Student: How can a binder grip a surface where charged side chains lie among hydrophobic ones? The target is a Fis family transcriptional regulator from Alteromonadaceae, and the binder is a nanobody.

Target sequence: MSEKKLIEALTAVCEWAKSESVGFEWLTHEGHWRRPEIIAVFKTEKQKSGALSTNWNQAFEHELDNVCSELKVHIKRVCYDSEQACSAQSNGNWERHLKRRAFH

Starting nanobody: EVQLLESGGGEVQPGGSLRLSCAASGFTVSDYRMSWYRQAPGKQREWVSTISSEGNTYYAESVKGRFTISRDNAKNTLYLQMSSLRAEDTAVYYCAKVDIEDFSIIIVSYSWGQGTLVTVKP

In silico complex, binder last:
């Protein structure tokens, strides 16, 4: 098993999530690839809040579990964020934005 | 120029089978992530299945166990074998070449075919 196989699997989840049209834009993973933290990113805070209020995150995490269990990857946690929040809090710099979240 | 041409759609009874084809030109199918999507009337385009450049396959829950994605590298063609078809599978099916812009941040973009209609009649 390799990190490349994890990226392939997460890309399938990304394709599914984008087709749901809930404002999902992209995702990234951090930490050790066998125990990653997943950050799912929406365009706006309103779209993120809307998706969470309808429990769309449960569907997203189910898809993640489906692909990761086949790879013997245990997701450490799933976080939700937005381009809007990054712009407002970190001037659009995702490297800085993600480091702030990890520090806390 | 990237071109994708879907074929093999048609009418079928519930429980029936169809094989969709996507002939590609302007690129080598086996070098890229290739996907099938579908769009039913009045609905948004829905992801169905993907085959990665490495040959790993992925399926939406609604089609898992019934649909099989594959490719023929000699013919530069992507396939979707559909079986146990249901009325809810009625849609225009699209082939897509999928590009990943940045592997540290997974952002996907698509080159689309024109679509082929699948109708499952009651």
């Amino acid at each position: 098993m390799s990190e490349k196989k994890l990226i392939e699997a997460l890309t399938a989840v990304c394709e599914w999530a984008k087709s749901e049209s809930v404002g999902f834009e992209w995702l990234t993973h951090e930490g050790h690839w066998r125990r990653p933290e997943i950050i799912a990113v929406f365009k706006t805070e309103k779209q993120k809040s809307g998706a969470l209020s309808t429990n769309w995150n449960q569907a997203f995490e189910h898809e993640l579990d489906n692909v990761c269990s086949e790879l013997k990857v245990h997701i450490k946690r799933v976080c939700y964020d937005s381009e809007q929040a990054c712009s407002a809090q970190s001037n659009g710099n995702w490297e800085r934005h993600l480091k702030r979240r990890a520090f806390h | 120029e990237v071109q994708l041409l879907e074929s093999g759609g048609g009418e079928v009874q519930p429980g029936g089978s169809l094989r969709l084809s996507c002939a590609a030109s302007g690129f080598t199918v086996s070098d890229y992530r290739m996907s099938w999507y579908r769009q039913a009337p009045g609905k948004q385009r829905e992801w169905v299945s993907t085959i990665s450049s490495e040959g790993n396959t992925y399926y939406a829950e609604s089609v898992k166990g019934r649909f099989t994605i594959s490719r023929d590298n000699a013919k530069n063609t992507l396939y979707l074998q559909m079986s146990s078809l249901r009325a809810e599978d009625t849609a225009v099916y699209y082939c897509a070449k999928v590009d990943i812009e940045d592997f540290s941040i997974i952002i996907v973009s698509y080159s689309w075919g024109q679509g082929t209609l699948v109708t499952v009649k009651p």

Tutor: It has to cover the nonpolar patches while finding partners for the charges it takes out of water. Here the target's helical Glu8 and Glu15 meet polar binder side chains, while the binder's CDR3 loop reaches a target strand around Trp26 and Leu27. Numbering is sequential along each chain and follows no antibody scheme. Every verdict on binding is computed from predicted structures, and none is measured. Each candidate is built on the best design so far, called the reference.

Student: Should N56S be considered a gain-of-binding substitution?

Tutor: No, it is predicted to lose binding. Asn56, in the binder's CDR2, hydrogen-bonds to target Glu8. The shorter serine may not reach, although the candidate has no reliable pose to confirm that.

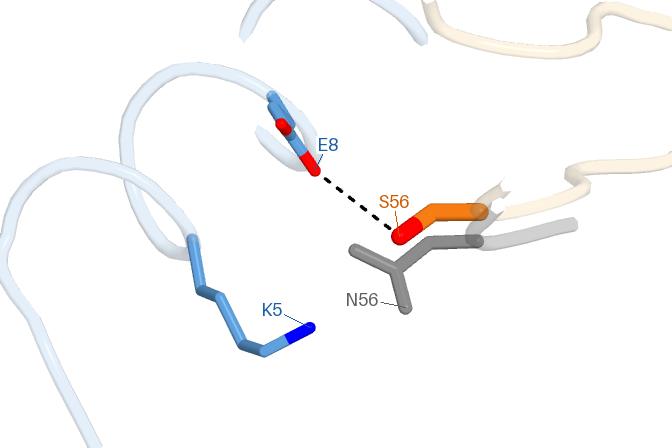
N56S near target Lys5 and Glu8, with the old side chain gray, the new one orange and target residues blue. Here and below, any dashes link polar atoms that lie close in one sampled model; a bond that most other predictions lack is treated as absent in the text.

Student: Does S35K make the binder less effective?

Tutor: Yes, far less effective in the prediction. Ser35 in CDR1 is one of several binder residues that hydrogen-bond to target Glu15. Lysine offers a complementary charge but is probably too long for this cluster, and no convincing complex emerges.

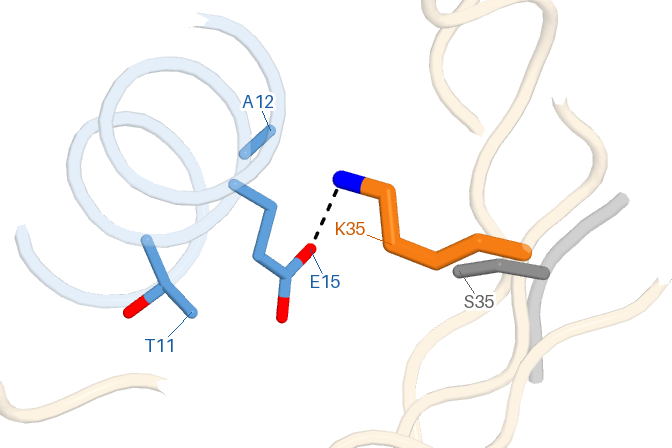
S35K beside target Thr11, Ala12 and Glu15.

Student: What would you expect F103E to do to binding strength?

Tutor: Probably weaken it. Phe103 in CDR3 rests against target Ile7, and glutamate is plausibly a poor replacement in that nonpolar contact. Where it would settle is uncertain.

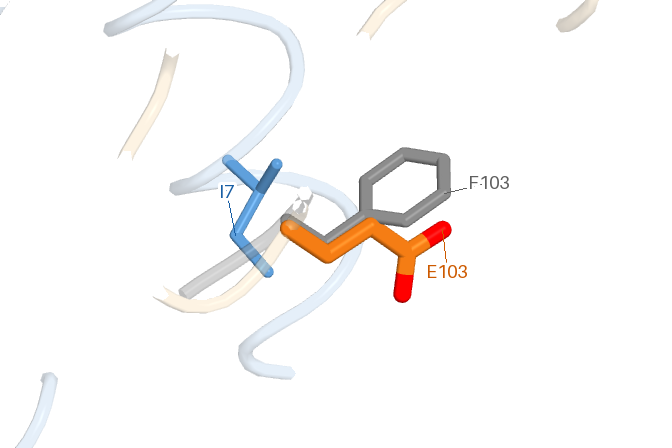
F103E next to target Ile7.

Student: Is I106V likely to make the binder stickier?

Tutor: No, likely much less sticky. Ile106 in CDR3 nestles among target Ile7, Leu10, Thr11, Cys14 and Leu27, and its backbone hydrogen-bonds to that of Leu27. Valine, only one carbon smaller, may underfill this pocket, and the candidate cannot be placed with confidence.

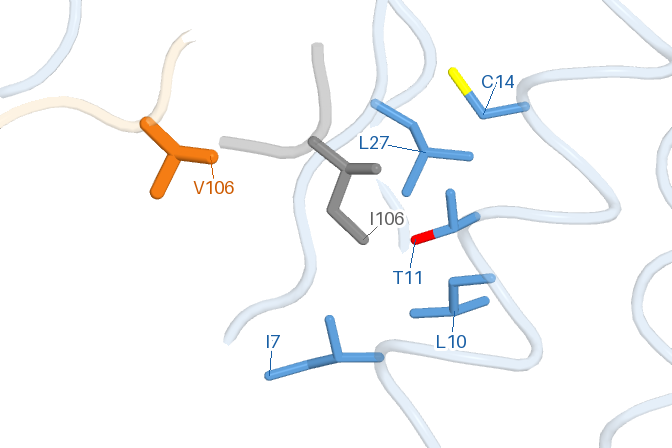
I106V laid onto the reference pose, among target Ile7, Leu10, Thr11, Cys14 and Leu27.

Student: Does Y58F hurt or help binding?

Tutor: It is predicted to help, so this candidate becomes the reference. Either ring at this CDR2 position lies against target Glu8, Ala9 and Ala12. Shedding a hydroxyl may suit the alanine patch, but the unchanged contacts do not explain the gain.

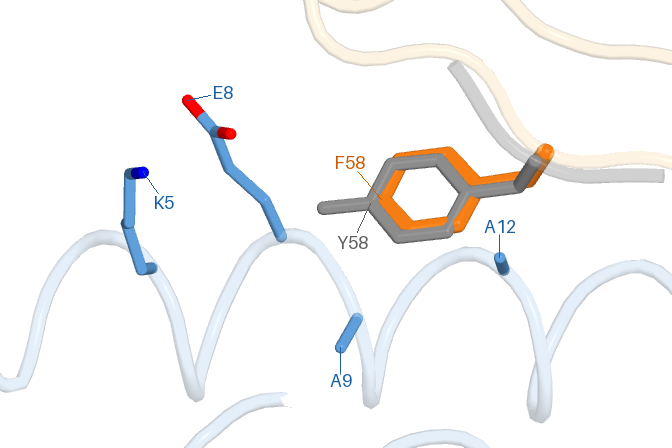
Y58F against target Lys5, Glu8, Ala9 and Ala12.

Student: How does the E54G candidate bind compared with the reference?

Tutor: Far more weakly, as modelled. Glu54 in CDR2 touches target Lys4 and Glu8, forming a salt bridge with the first despite sharing the second's charge. Glycine removes that bridge and may loosen the loop, leaving no dependable pose.

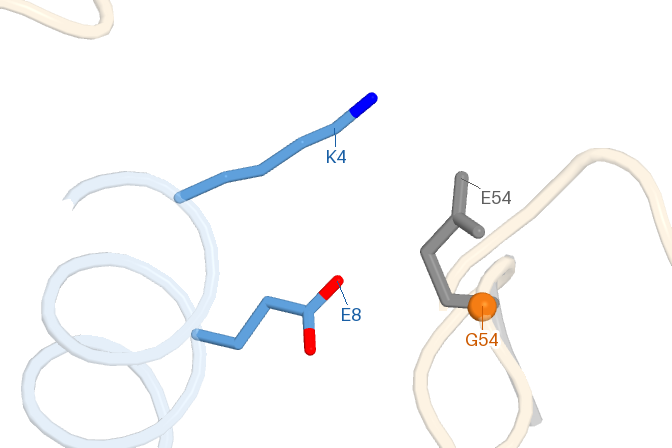
E54G near target Lys4 and Glu8.

Student: Do S52K and S104Q together count as a gain of binding?

Tutor: No, a large loss is predicted. Ser52 in CDR2 hydrogen-bonds to target Glu8, while Ser104 in CDR3 uses its backbone to bond to target Thr28. With both replaced and the resulting arrangement unclear, neither substitution can be singled out.

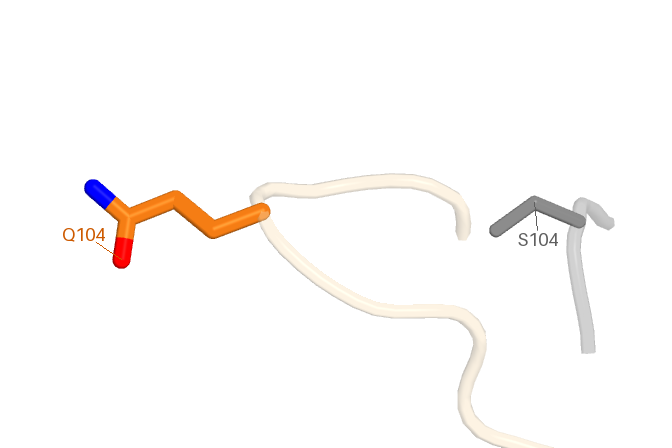
S104Q laid onto the reference pose, with no target residue close enough to draw.

Student: Does S52I alone render the binder less effective?

Tutor: Yes, it is expected to be far less effective. Isoleucine lacks the hydroxyl that bonds to target Glu8, and again the pose is unresolved. Both replacements for binder Ser52 are bulkier, which suggests a need for something small and polar.

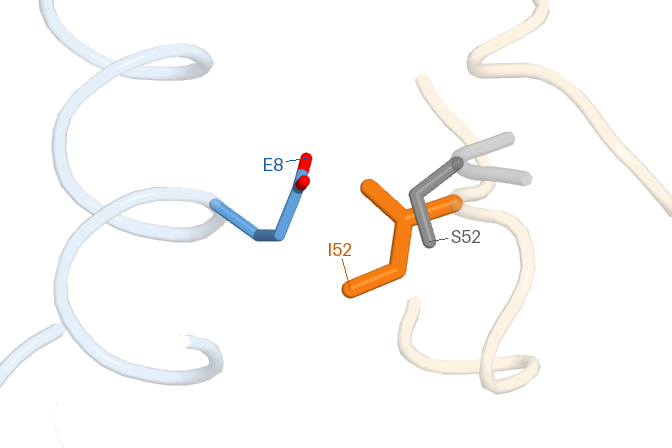
S52I beside target Glu8.

Student: What, if anything, should I107R do to binding?

Tutor: Probably strengthen it, and it is carried forward. Like isoleucine, arginine at this CDR3 position leans on target Trp26, but it adds a salt bridge to target Glu83. Its long stem and charged tip seem to serve both partners. Elsewhere, binder Val108 gains a backbone hydrogen bond to target Lys18 and binder Tyr110 meets target Glu15, while binder Ser104 loses its bond to Thr28.

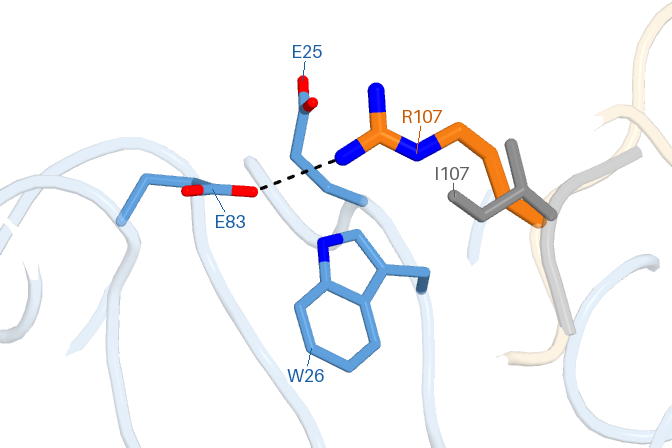
I107R with target Glu25, Trp26 and Glu83.

Student: Is F58S with I106W likely to be stickier?

Tutor: No, likely far less sticky. Serine gives up the ring's contacts with target Glu8, Ala9, Ala12 and Val67. Tryptophan reaches target Thr28 and His29 but loses Thr11, Cys14 and the backbone pairing with Leu27. The binder shifts, and its Trp47 and Ser52 lose hydrogen bonds. Either substitution could be responsible, or both.

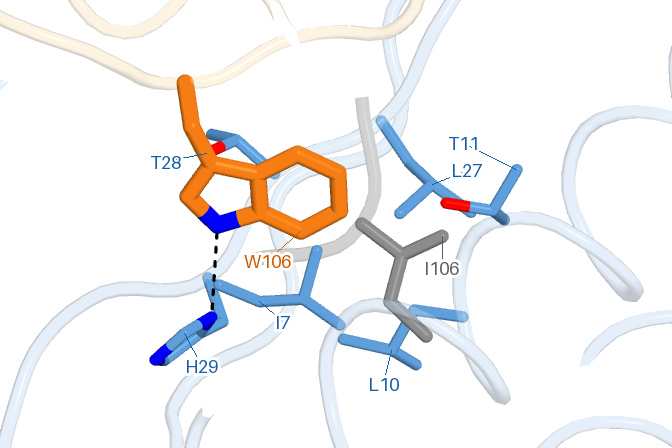
I106W with the old binder laid onto the new pose, near target Ile7, Leu10, Leu27, Thr28 and His29.

Student: Say whether F103D hurts or helps.

Tutor: It helps in the prediction and joins the reference. Neither phenylalanine nor aspartate holds a steady target contact here, but the backbone bond from binder Ser104 to target Thr28 returns, suggesting an indirect effect on the loop. F103E belongs to a different background, where the ring still has a contact with target Ile7 to lose.

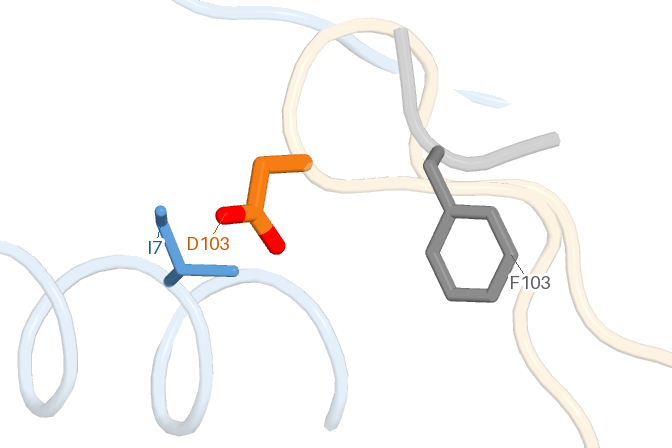
F103D near target Ile7, with the old binder laid onto the new pose.

Student: Describe how the I106Y candidate compares with the reference.

Tutor: It is predicted to bind more weakly. Tyrosine keeps isoleucine's contacts and adds target Ile7, Thr28 and His29, hydrogen-bonding to the last. However, binder Tyr59 and Lys64 lose their hydrogen bonds to target Asn66. Accommodating the ring may disturb the fit farther away.

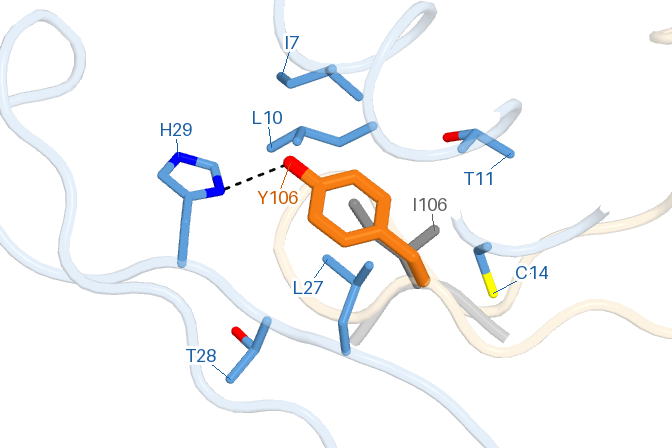
I106Y among target Ile7, Leu10, Thr11, Cys14, Leu27, Thr28 and His29.

Student: Is V108T a gain-of-binding substitution?

Tutor: No, its predicted effect is about neutral, so valine stays. Threonine at this CDR3 position keeps the backbone bond to target Lys18 and adds a side-chain bond to it, but loses valine's packing against target Cys14. The two changes may cancel.

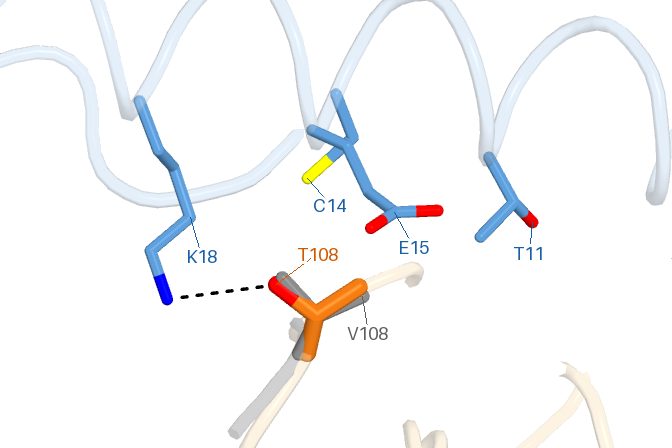
V108T near target Thr11, Cys14, Glu15 and Lys18.

Student: Does N56R leave the binder less effective?

Tutor: No, about equally effective as modelled, and the reference keeps asparagine. Arginine replaces the hydrogen bond to target Glu8 with a salt bridge, but also lies against the positive target Lys5. Repulsion there may offset the attraction.

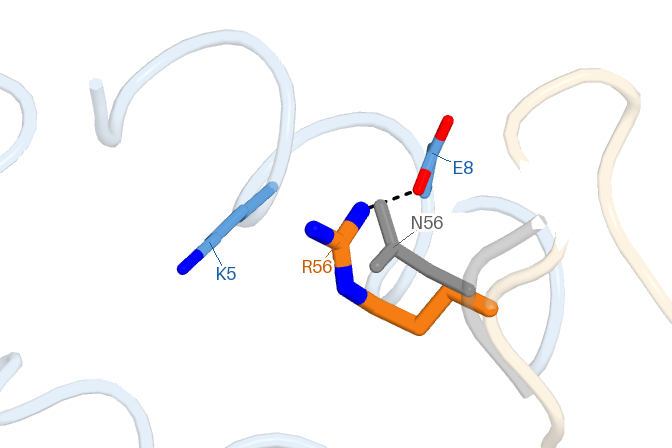
N56R beside target Lys5 and Glu8.

Student: What do you expect from V108D?

Tutor: Probably much weaker binding. Aspartate would put a charge where valine touches target Cys14, close to the acidic Glu15. That may outweigh any attraction to target Lys18, though there is no trustworthy pose to check.

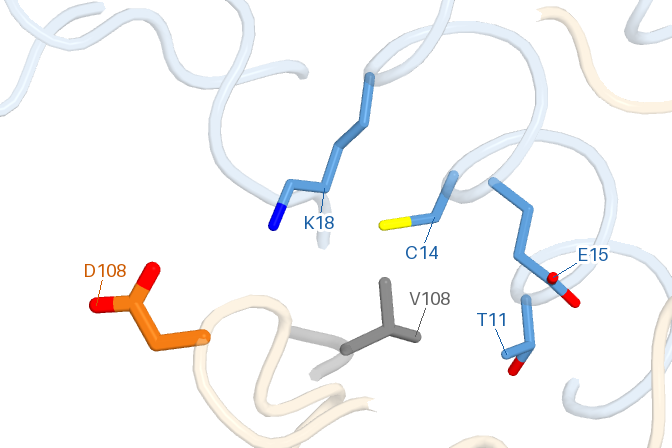
V108D laid onto the reference pose, near target Thr11, Cys14, Glu15 and Lys18.

Student: Are S53D and S104Y together likely to make the binder stickier?

Tutor: Yes, likely stickier, and both are kept. In CDR2, Ser53 has no lasting contact, whereas aspartate forms a salt bridge with target Lys4, albeit near the like-charged Glu8. Binder Tyr104 retains the backbone bond to target Thr28 and adds a hydrogen bond to Glu30. Binder Asp103 also gains a backbone bond to target His29, while Val108 loses its own to target Lys18. The credit belongs to the pair.

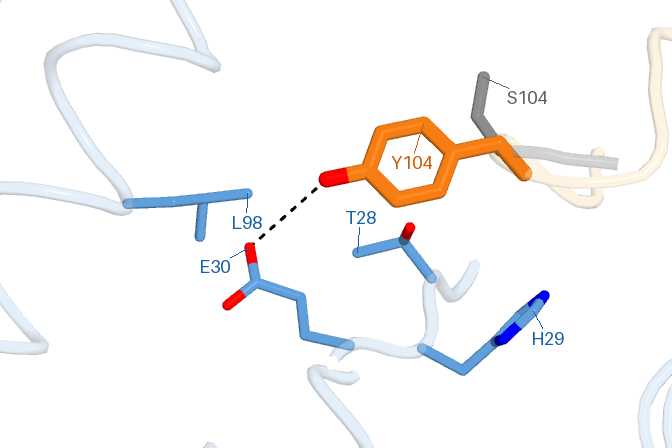
S104Y with target Thr28, His29, Glu30 and Leu98.

Student: Does V108Y help or hurt?

Tutor: It is predicted to hurt greatly. Valine now sits against target Cys14 and Glu15, and the tyrosine candidate finds no well-defined placement. Since threonine is tolerated, the ring is probably too large for the space.

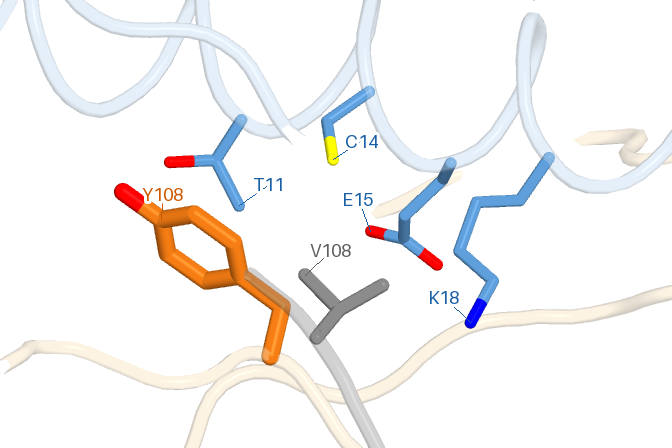
V108Y laid onto the reference pose, near target Thr11, Cys14, Glu15 and Lys18.

Student: How does the I106H candidate bind relative to the reference?

Tutor: More weakly, by prediction. Histidine preserves the backbone pairing with target Leu27 and hydrogen-bonds to Thr11 and His29. Meanwhile, binder Tyr104 trades target Glu30 for Glu3, and binder Asp103 and Glu61 lose their bonds to target His29 and His62, respectively. A polar ring seems to suit this largely nonpolar pocket less well than isoleucine.

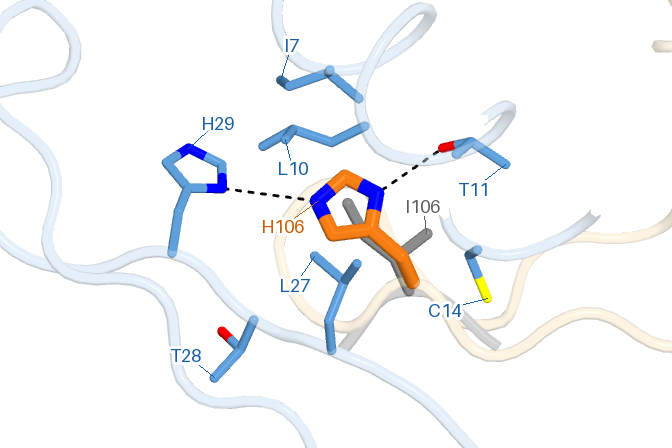
I106H among target Ile7, Leu10, Thr11, Cys14, Leu27, Thr28 and His29.

Student: Should Y104G be considered a gain of binding?

Tutor: No, the prediction is a loss. Glycine keeps the backbone bond to target Thr28 but cannot reach Glu30, and binder Asp103 lets go of target Ile7 and His29. New contacts, including a salt bridge from binder Arg107 to target Glu25, apparently do not compensate. Tyrosine may both supply a bond and steady the loop.

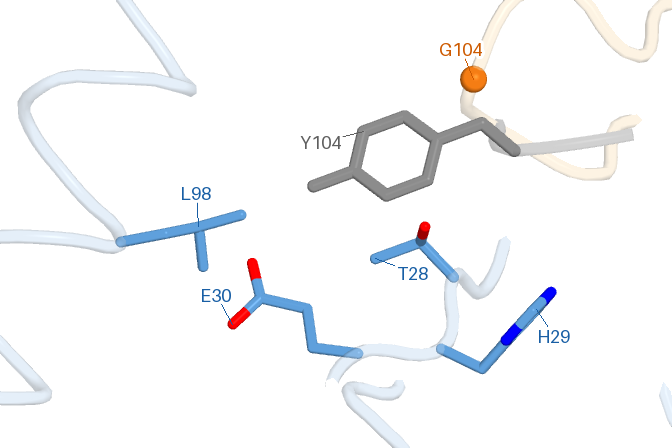
Y104G near target Thr28, His29, Glu30 and Leu98.

Student: Which design is best overall?

Tutor: The one carrying S53D, Y58F, F103D, S104Y and I107R. It is predicted to bind far better than the start, with a confidently modelled interface.

Final nanobody: EVQLLESGGGEVQPGGSLRLSCAASGFTVSDYRMSWYRQAPGKQREWVSTISDEGNTFYAESVKGRFTISRDNAKNTLYLQMSSLRAEDTAVYYCAKVDIEDDYIIRVSYSWGQGTLVTVKP

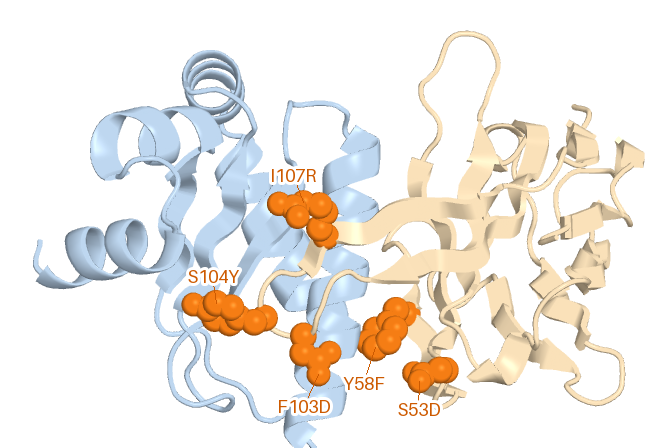
The final complex, with the target pale blue, the binder pale orange and side chains that differ from the start as orange spheres.

Student: What does this target want from a binder?

Tutor: Along the helix, the predictions favor well-fitted polar partners for the charges. Binder Arg33, Ser35, Tyr37 and Thr50 surround target Glu15, binder Ser52 and Asn56 bond to target Glu8, and acidic residues at binder positions 53 and 54 face target Lys4. The binder's aromatic Trp47 and Phe58 cover the surface around target Ala12.

In CDR3, they favor isoleucine at 106, filling the pocket and pairing with the target strand, and arginine at 107, spanning target Trp26 and Glu83. Binder Asp103 and Tyr104 extend the hydrogen bonding along that strand, while position 108 suits a small, uncharged side chain.

They disfavor bulk at binder positions 35 and 52, glycine at 54 or 104, serine at 56, valine or a ring at 106, and aspartate or tyrosine at 108. An extra contact or an opposite charge is expected to pay off only when the side chain fits and leaves the rest of the interface largely intact.